# Redesigning a nanobody against a Comamonadaceae transglycosylase SLT domain-containing protein

Target sequence: MLFRVSLTSWRNAGAGLLLASASTACFAVDQCIENAATFHGVNMDVLRAIMRVESGFNPGVMSRNSNSTVDHGLGGINTVHLPELQKHGITKSALLDPCVNTYVAAWHLRRKMDQFGNTWFGIGAYHSATPYYNARYQILIQNALVDMGVLMGNKKPVPPLKRSNPEPKPSTSAKDQALAAINSPMTVLD

Starting nanobody, numbered sequentially rather than by an antibody scheme: QVQLVESGGGLVQAGGSLRLSCAASGRTSSNYIMGWFRQAPGKEREIVGAISWSSGRIYYADSVRGRVTISRDYAQNTVYLQMNSLKPEDTAVYYCAADVGDTGYIQLRNFFYNYWGQGTQVTVSS

Predicted complex (target, then binder):
């Protein structure tokens, strides 16, 4: 209800359709994040920070990784997860839907919290269980949380990506996702 | 395990002062954050302020800035919240909490605070 009033006020101020569209998408994304975090039992601020880091809140983002996998949508869902997601009826194109992607991201985060506990390493494991890339991701999330006013402190410099990427090998996250998918409900949005 | 025990709550008239204490016991890292939170009836728990145990860096919420002081006593493993110029809207249960995550950040929400005290009631009459 408050969102619709805010949108109407922006339209009457003569703001461009682009600004009104951005405001509407921002409210829709926030509601999906809140619902998904509540449903999967993950911290809402952490999930929001992940969306900020992975896509800048742009649901149409696709990013190619150096290992030829592709990250999709708001939560940067990697194509390595597609076989498991397809068992639950979630297609690659569905990951561009902001609410579907957010629920998958929250589900993914929940699995990492189950595996590693409610820890900063667990948050870093959303991206990688490899210590260097895990620590790098923790800094990205911490810097986002500072920008959001959730953490007080100075932002830290982000370590560079290493020149040589880790060799593709069976990842702990892919193995853990396969095992946990049997016992974790996947809720698809409307 | 860390145990936290608050004391010093009570009834005070508006404009008065109280000093709350939080005694910590058990094993903690040397670089933890002690937070003071409060919860009024029907409201969400909110931060009042926090202190880094090792560095002494302090945060105060805007609603209490200038009216409270946080301090620590290393020998007694105790953190204090001195509250002055109390207002009826300061009426709440006050909690201390510890974040043992060793990140150097003060968390302004109650997530990732690992340990919580039982709470102490502060009532400010008009």
């Amino acid at each position: 209800m408050l969102f619709r009033v805010s949108l109407t006020s922006w339209r009457n101020a003569g703001a461009g359709l682009l600004l009104a569209s951005a405001s509407t998408a921002c409210f829709a994304v926030d509601q999906c994040i809140e619902n998904a975090a509540t449903f999967h039992g993950v911290n809402m601020d952490v999930l929001r920070a992940i969306m900020r880091v992975e896509s800048g809140f742009n649901p149409g983002v696709m990013s190619r990784n150096s290992n030829s996998t592709v990250d999709h949508g708001l939560g940067g869902i990697n194509t390595v997860h597609l076989p498991e997601l397809q068992k639950h009826g979630i297609t690659k194109s569905a990951l561009l839907d902001p609410c579907v992607n957010t629920y998958v991201a929250a589900w993914h985060l929940r699995r990492k919290m189950d595996q590693f506990g409610n820890t900063w390493f667990g948050i870093g494991a959303y991206h990688s269980a490899t210590p260097y890339y895990n620590a790098r991701y923790q800094i990205l999330i911490q810097n986002a949380l500072v920008d959001m006013g959730v953490l007080m402190g100075n932002k830290k410099p982000v370590p560079p990506l290493k020149r040589s990427n880790p060799e593709p090998k069976p990842s702990t996250s892919a193995k853990d996702q396969a095992l946990a998918a049997i016992n974790s409900p996947m809720t698809v949005l409307d | 395990q860390v145990q936290l025990v608050e004391s010093g709550g009570g009834l005070v008239q508006a404009g008065g002062s109280l000093r709350l204490s939080c005694a910590a016991s058990g094993r903690t890292s040397s670089n933890y954050i002690m937070g003071w939170f409060r919860q009024a009836p029907g409201k969400e728990r909110e931060i009042v302020g926090a202190i880094s145990w090792s560095s002494g860096r302090i945060y105060y919420a805007d609603s209490v800035r200038g009216r409270v002081t946080i301090s620590r006593d290393y020998a007694q493993n105790t953190v204090y919240l001195q509250m002055n110029s109390l207002k009826p809207e300061d009426t709440a249960v006050y909690y201390c909490a510890a974040d043992v995550g060793d990140t150097g950040y003060i968390q302004l929400r109650n997530f990732f605070y690992n340990y919580w005290g039982q709470g102490t009631q502060v009532t400010v009459s008009s």

All structures and binding outcomes here were computed, and none was measured.

## Y59V + F111Y

In the starting nanobody, Tyr59 in CDR2 lay against target Met152, and Phe111 in CDR3 touched target Asn43 and Val46. The candidate's predicted grip on the target was far looser than before, and no reliable binding arrangement emerged. Valine may have been too short to reach the methionine, or the added hydroxyl at 111 may have fitted poorly.

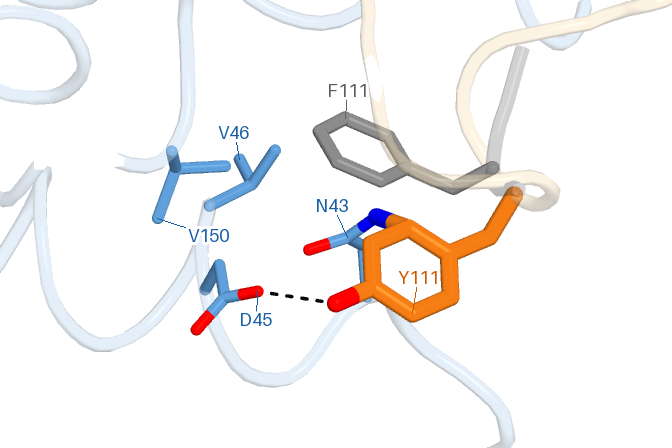
F111Y is shown near target Asn43, Asp45, Val46 and Val150, with the old side chain gray, the new one orange and target residues blue. In every panel, a dashed line is a polar contact in that particular model; the description keeps to bonds found in a majority of the models.

## Y59D + L108Y

This candidate again replaced Tyr59, along with CDR3 Leu108, which rested on target Val150 and shared a backbone hydrogen bond with it. Relative to the parent sequence, the swaps were predicted to strongly disfavor complex formation. The nanobody's placement was uncertain. Aspartate is a poor partner for a greasy methionine, and a bulky tyrosine could have disturbed the backbone pairing.

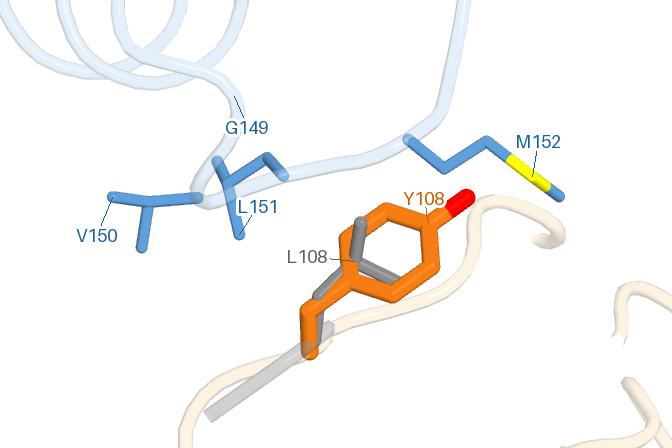
L108Y is overlaid on the parent's pose beside target Gly149, Val150, Leu151 and Met152.

## Y59L + I106F

Both binder residues touched target Met152, and Ile106 in CDR3 also hydrogen-bonded to it, backbone to backbone. The variant lost predicted affinity and could not be positioned with confidence. Both replacements were hydrophobic, so greasiness alone seemed insufficient around this methionine; shape probably mattered too.

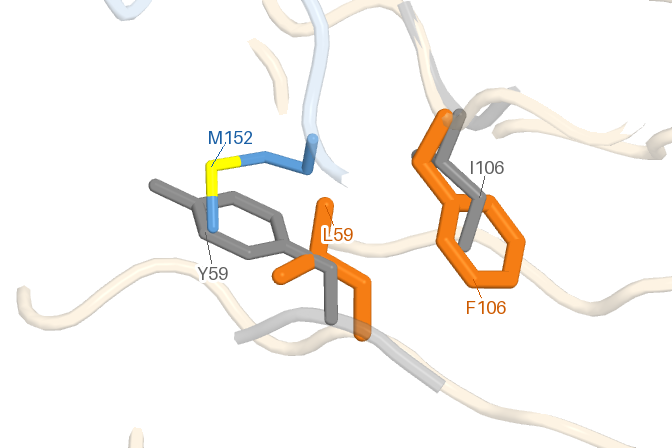
I106F and Y59L are shown with target Met152.

## G101S + Y105F

In CDR3, Gly101 had no consistent target contact. Tyr105 lay among target Gln142, Val146, Leu151, Gly153 and Lys156 and hydrogen-bonded to the backbone of Asn154. The modelled grip was tighter than before, and this candidate became the parent sequence.

Binder Ser101 only grazed target Trp120. Phe105 kept the ring's neighbors and touched Asn154 without the hydrogen bond, suggesting that the ring mattered more than its hydroxyl. Serine may also have steadied the loop, being less flexible than glycine, but neither swap was tested alone.

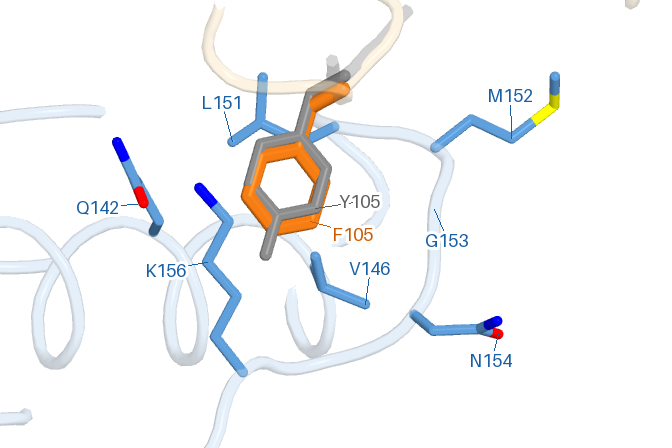
Y105F is shown among target Gln142, Val146, Leu151, Gly153, Asn154 and Lys156.

## R57D + F111N

Binder Arg57 in CDR2 leaned on target Met152, while Phe111 sat by target Asn43 and Val46. Compared with the parent, the pair was predicted to disfavor binding.

The pose shifted, and Asp57 made no lasting contact. Asn111 touched target Asn43 and hydrogen-bonded to it through both backbone and side chain. Binder Leu108 also reached target Met152, and binder Phe112 reached Asn43. Trading arginine's long chain for a short acid may have cost more than these contacts returned.

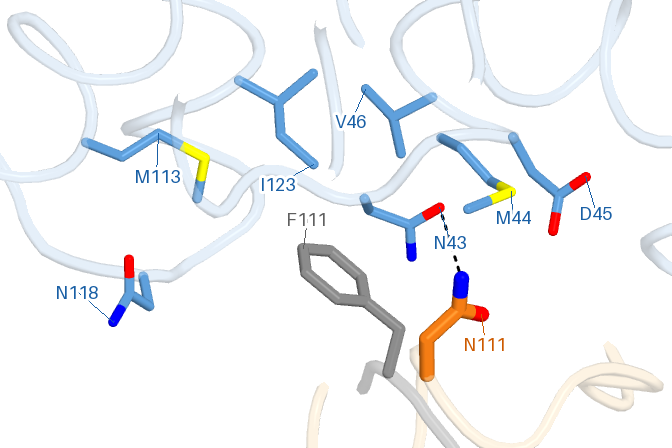
F111N is shown near target Asn43, Met44, Asp45 and Val46.

## F105G + I106N

Binder Phe105 occupied the patch around target Val146 and Leu151, and its neighbor Ile106 lay along target Met152. Computed affinity fell sharply, leaving no dependable model of the complex. Glycine removed the ring and asparagine made the next position polar, which probably stripped away much of the loop's hydrophobic contact.

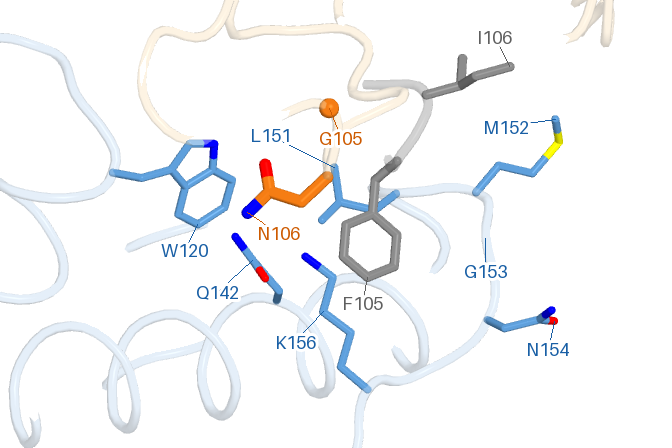
F105G and I106N are overlaid on the parent's pose near target Gln142, Leu151, Met152 and Lys156.

## Y59Q + F105T

These swaps replaced two binder rings, Tyr59 on target Met152 and Phe105 beside target Val146 and Leu151. The predicted hold was much looser than the parent's, and the binding geometry was unresolved. Neither glutamine nor threonine offers a broad, flat face, so both sites may have been poorly covered.

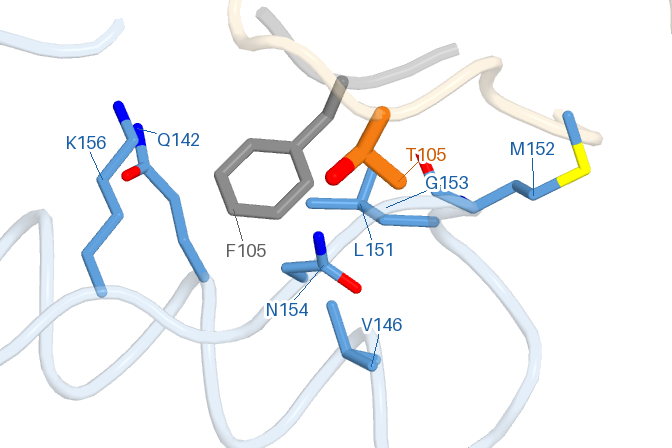
F105T is overlaid on the parent's pose among target Gln142, Val146, Leu151 and Lys156.

## R57I + F111L

Here binder Arg57, next to target Met152, and Phe111, next to target Asn43 and Val46, both became branched hydrophobic residues. The swaps were predicted to make complex formation less favorable.

The nanobody adopted a different pose. Ile57 met target Thr79, Leu82 and Lys92, while Leu111 touched target Leu140 and made a backbone hydrogen bond to Arg136. Because these contacts lay elsewhere on the target, they did not explain why the original arrangement was lost.

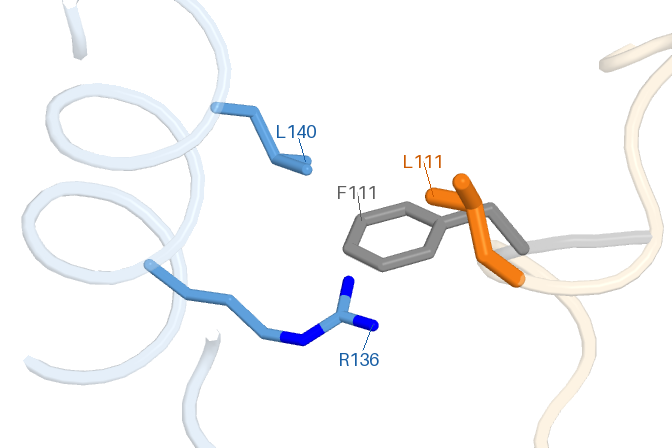
F111L is shown near target Arg136 and Leu140, with the parent laid onto the new pose.

## F105H + F112K

Binder Phe105 covered the target's Val146 and Leu151 patch, and Phe112 in CDR3 sat against target Trp120 and Ile123. The variant lost much of its predicted affinity, with no convincing placement. Histidine is smaller and more polar than phenylalanine, and lysine brought charge to a hydrophobic surface; either could have been costly.

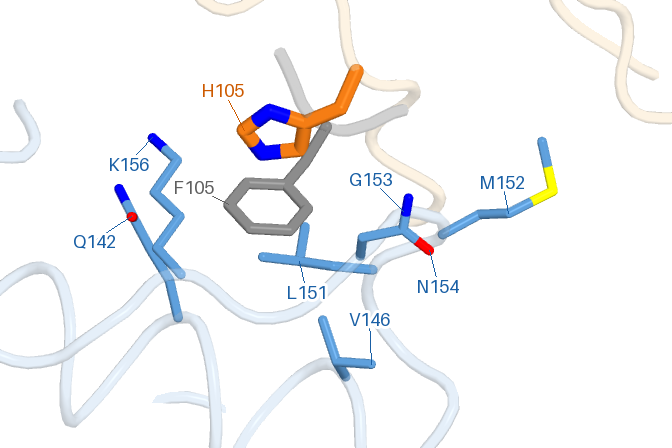
F105H is overlaid on the parent's pose among target Gln142, Val146, Leu151 and Lys156.

## T103Q + I106L

Thr103 in CDR3 touched target Trp120 and made a backbone hydrogen bond to Lys156, while binder Ile106 paired with target Met152. The computed grip loosened greatly, and the complex was poorly defined. Threonine and isoleucine both branch close to the backbone, which favors an extended chain, so their loss may have unsettled the loop.

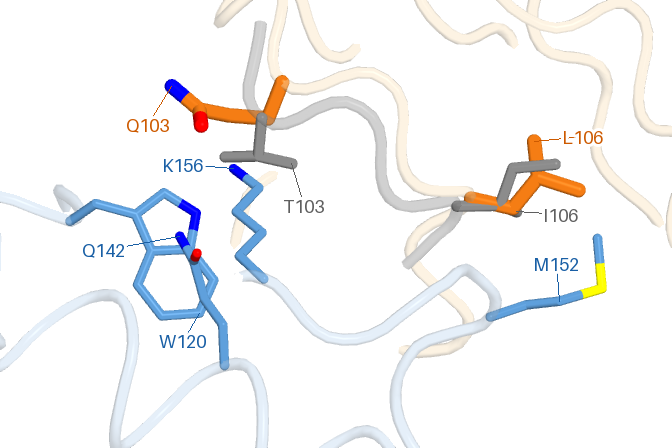
T103Q and I106L are overlaid on the parent's pose near target Trp120, Gln142, Met152 and Lys156.

## G104R + I106Y

Gly104 in CDR3 had no regular target partner, whereas binder Ile106 lay against target Met152. Relative to the parent, these swaps were predicted to hinder binding severely. No trustworthy pose was found. Glycine may have allowed a bend that arginine resisted, or tyrosine may have crowded the methionine.

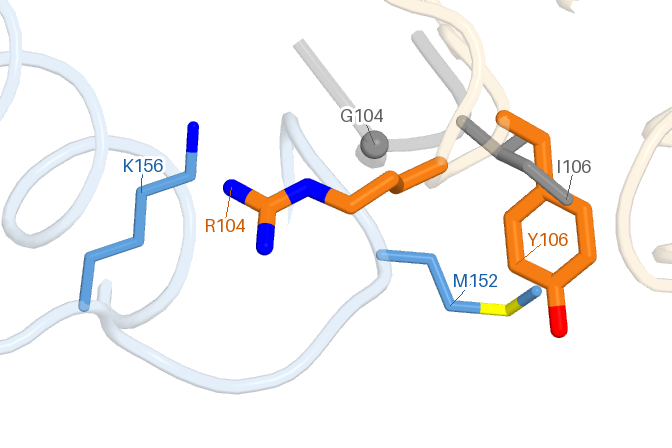
G104R and I106Y are overlaid on the parent's pose near target Met152 and Lys156.

## S101Y + F112Q

Binder Ser101 brushed target Trp120, and Phe112 rested on that tryptophan and target Ile123. Modelled affinity dropped steeply, and the nanobody's position remained unclear. Glutamine probably could not replace the ring's hydrophobic contact, though a large residue at 101 might also have obstructed the loop.

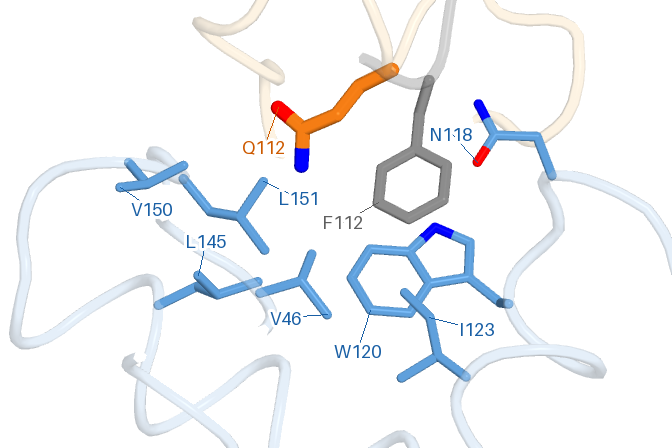
F112Q is overlaid on the parent's pose near target Val46, Trp120, Ile123 and Leu145.

## T103L + F112I

Binder Thr103 and Phe112 both touched target Trp120. The candidate's expected grip was far weaker than the parent's, without a credible arrangement to inspect. Both replacements were hydrophobic, so the tryptophan may have needed particular shapes beside it, such as a compact threonine or a flat ring.

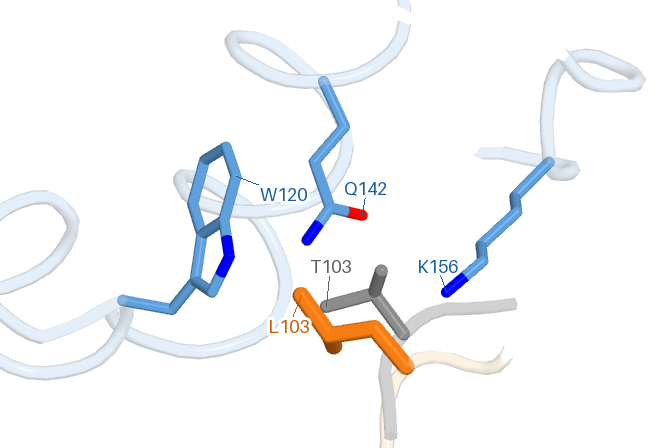
T103L is overlaid on the parent's pose near target Trp120, Gln142 and Lys156.

## R109Y + F112Y

Arg109 in CDR3 formed a salt bridge with target Asp45 and touched Val150, while binder Phe112 met target Trp120 and Ile123. The pair was predicted to work strongly against complex formation, and no pose could be trusted. Tyrosine at 109 could not supply the salt bridge, and at 112 it may have buried an unpaired hydroxyl.

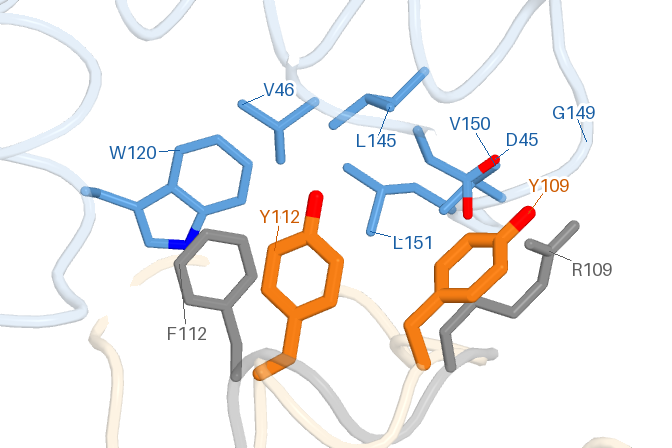
R109Y and F112Y are overlaid on the parent's pose near target Asp45, Val46, Trp120 and Val150.

## Q107P + F111N

Gln107 in CDR3 touched target Leu151, and binder Phe111 lay by target Asn43 and Val46. The variant gained a great deal of predicted affinity and became the parent sequence.

The pose shifted, with Pro107 still on target Leu151. Asn111 nestled against target Asn43, hydrogen-bonding to it through backbone and side chain, and also bonded to Asp45. Binder Leu108 gained target Met152, and binder Phe112 gained Asn43 and Asp45.

Proline may have stiffened the loop in a suitable shape while asparagine matched the polar target residues. F111N had also appeared in a losing candidate with R57D, so its partner swap evidently mattered, and neither change here could take sole credit.

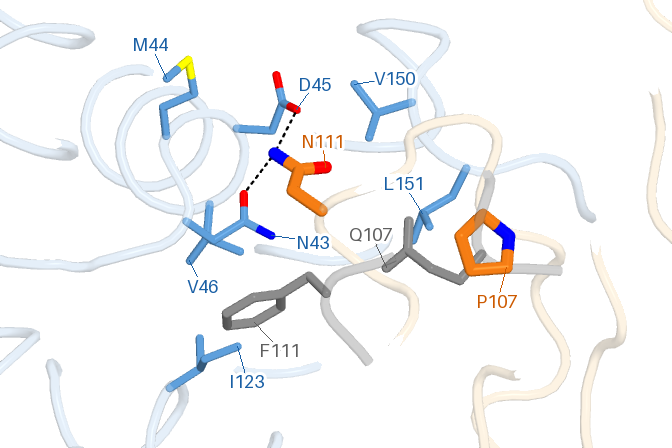
Q107P and F111N are shown near target Asn43, Asp45, Val46 and Leu151.

## The resulting design

The best design carried G101S + Y105F + Q107P + F111N. It was predicted to bind far better than the starting nanobody, with a confidently modelled interface.

Final sequence: QVQLVESGGGLVQAGGSLRLSCAASGRTSSNYIMGWFRQAPGKEREIVGAISWSSGRIYYADSVRGRVTISRDYAQNTVYLQMNSLKPEDTAVYYCAADVSDTGFIPLRNNFYNYWGQGTQVTVSS

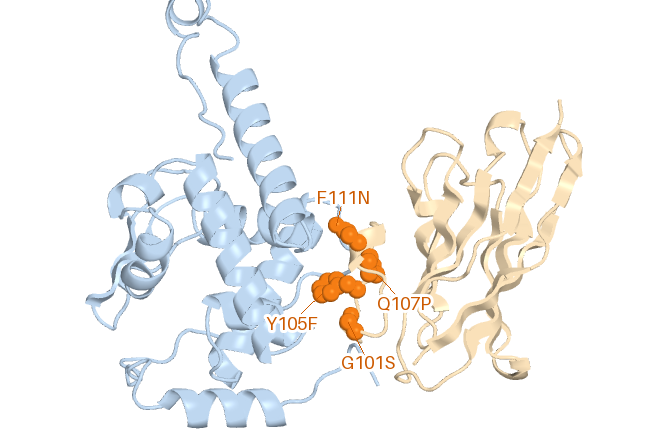
The whole final complex is shown with the target pale blue, the binder pale orange and the changed side chains as orange spheres.

## What this target wants from a binder

The predictions favored a CDR3 running along the target's Val150 to Lys156 loop, with backbone hydrogen bonds from binder Thr103, Ile106 and Leu108. Those positions suited their original branched side chains, with proline at 107 against target Leu151. Phenylalanine was favored at binder 105, over the helix residues Gln142 and Val146, and at 112, which finally met a largely hydrophobic patch including target Val46, Trp120, Leu145 and Val150.

Near target Asn43 and Asp45, the models favored polar partners: asparagine at binder 111 and a positively charged arginine at 109. In CDR2, they favored keeping the long Arg57 and aromatic Tyr59 against target Met152.

The predictions argued against removing the rings at binder 59, 105 or 112, replacing Ile106 even conservatively, losing the salt bridge, or putting bulky residues at 101, 104 or 108. Since every swap came with a partner, these cautions are inferences about individual positions.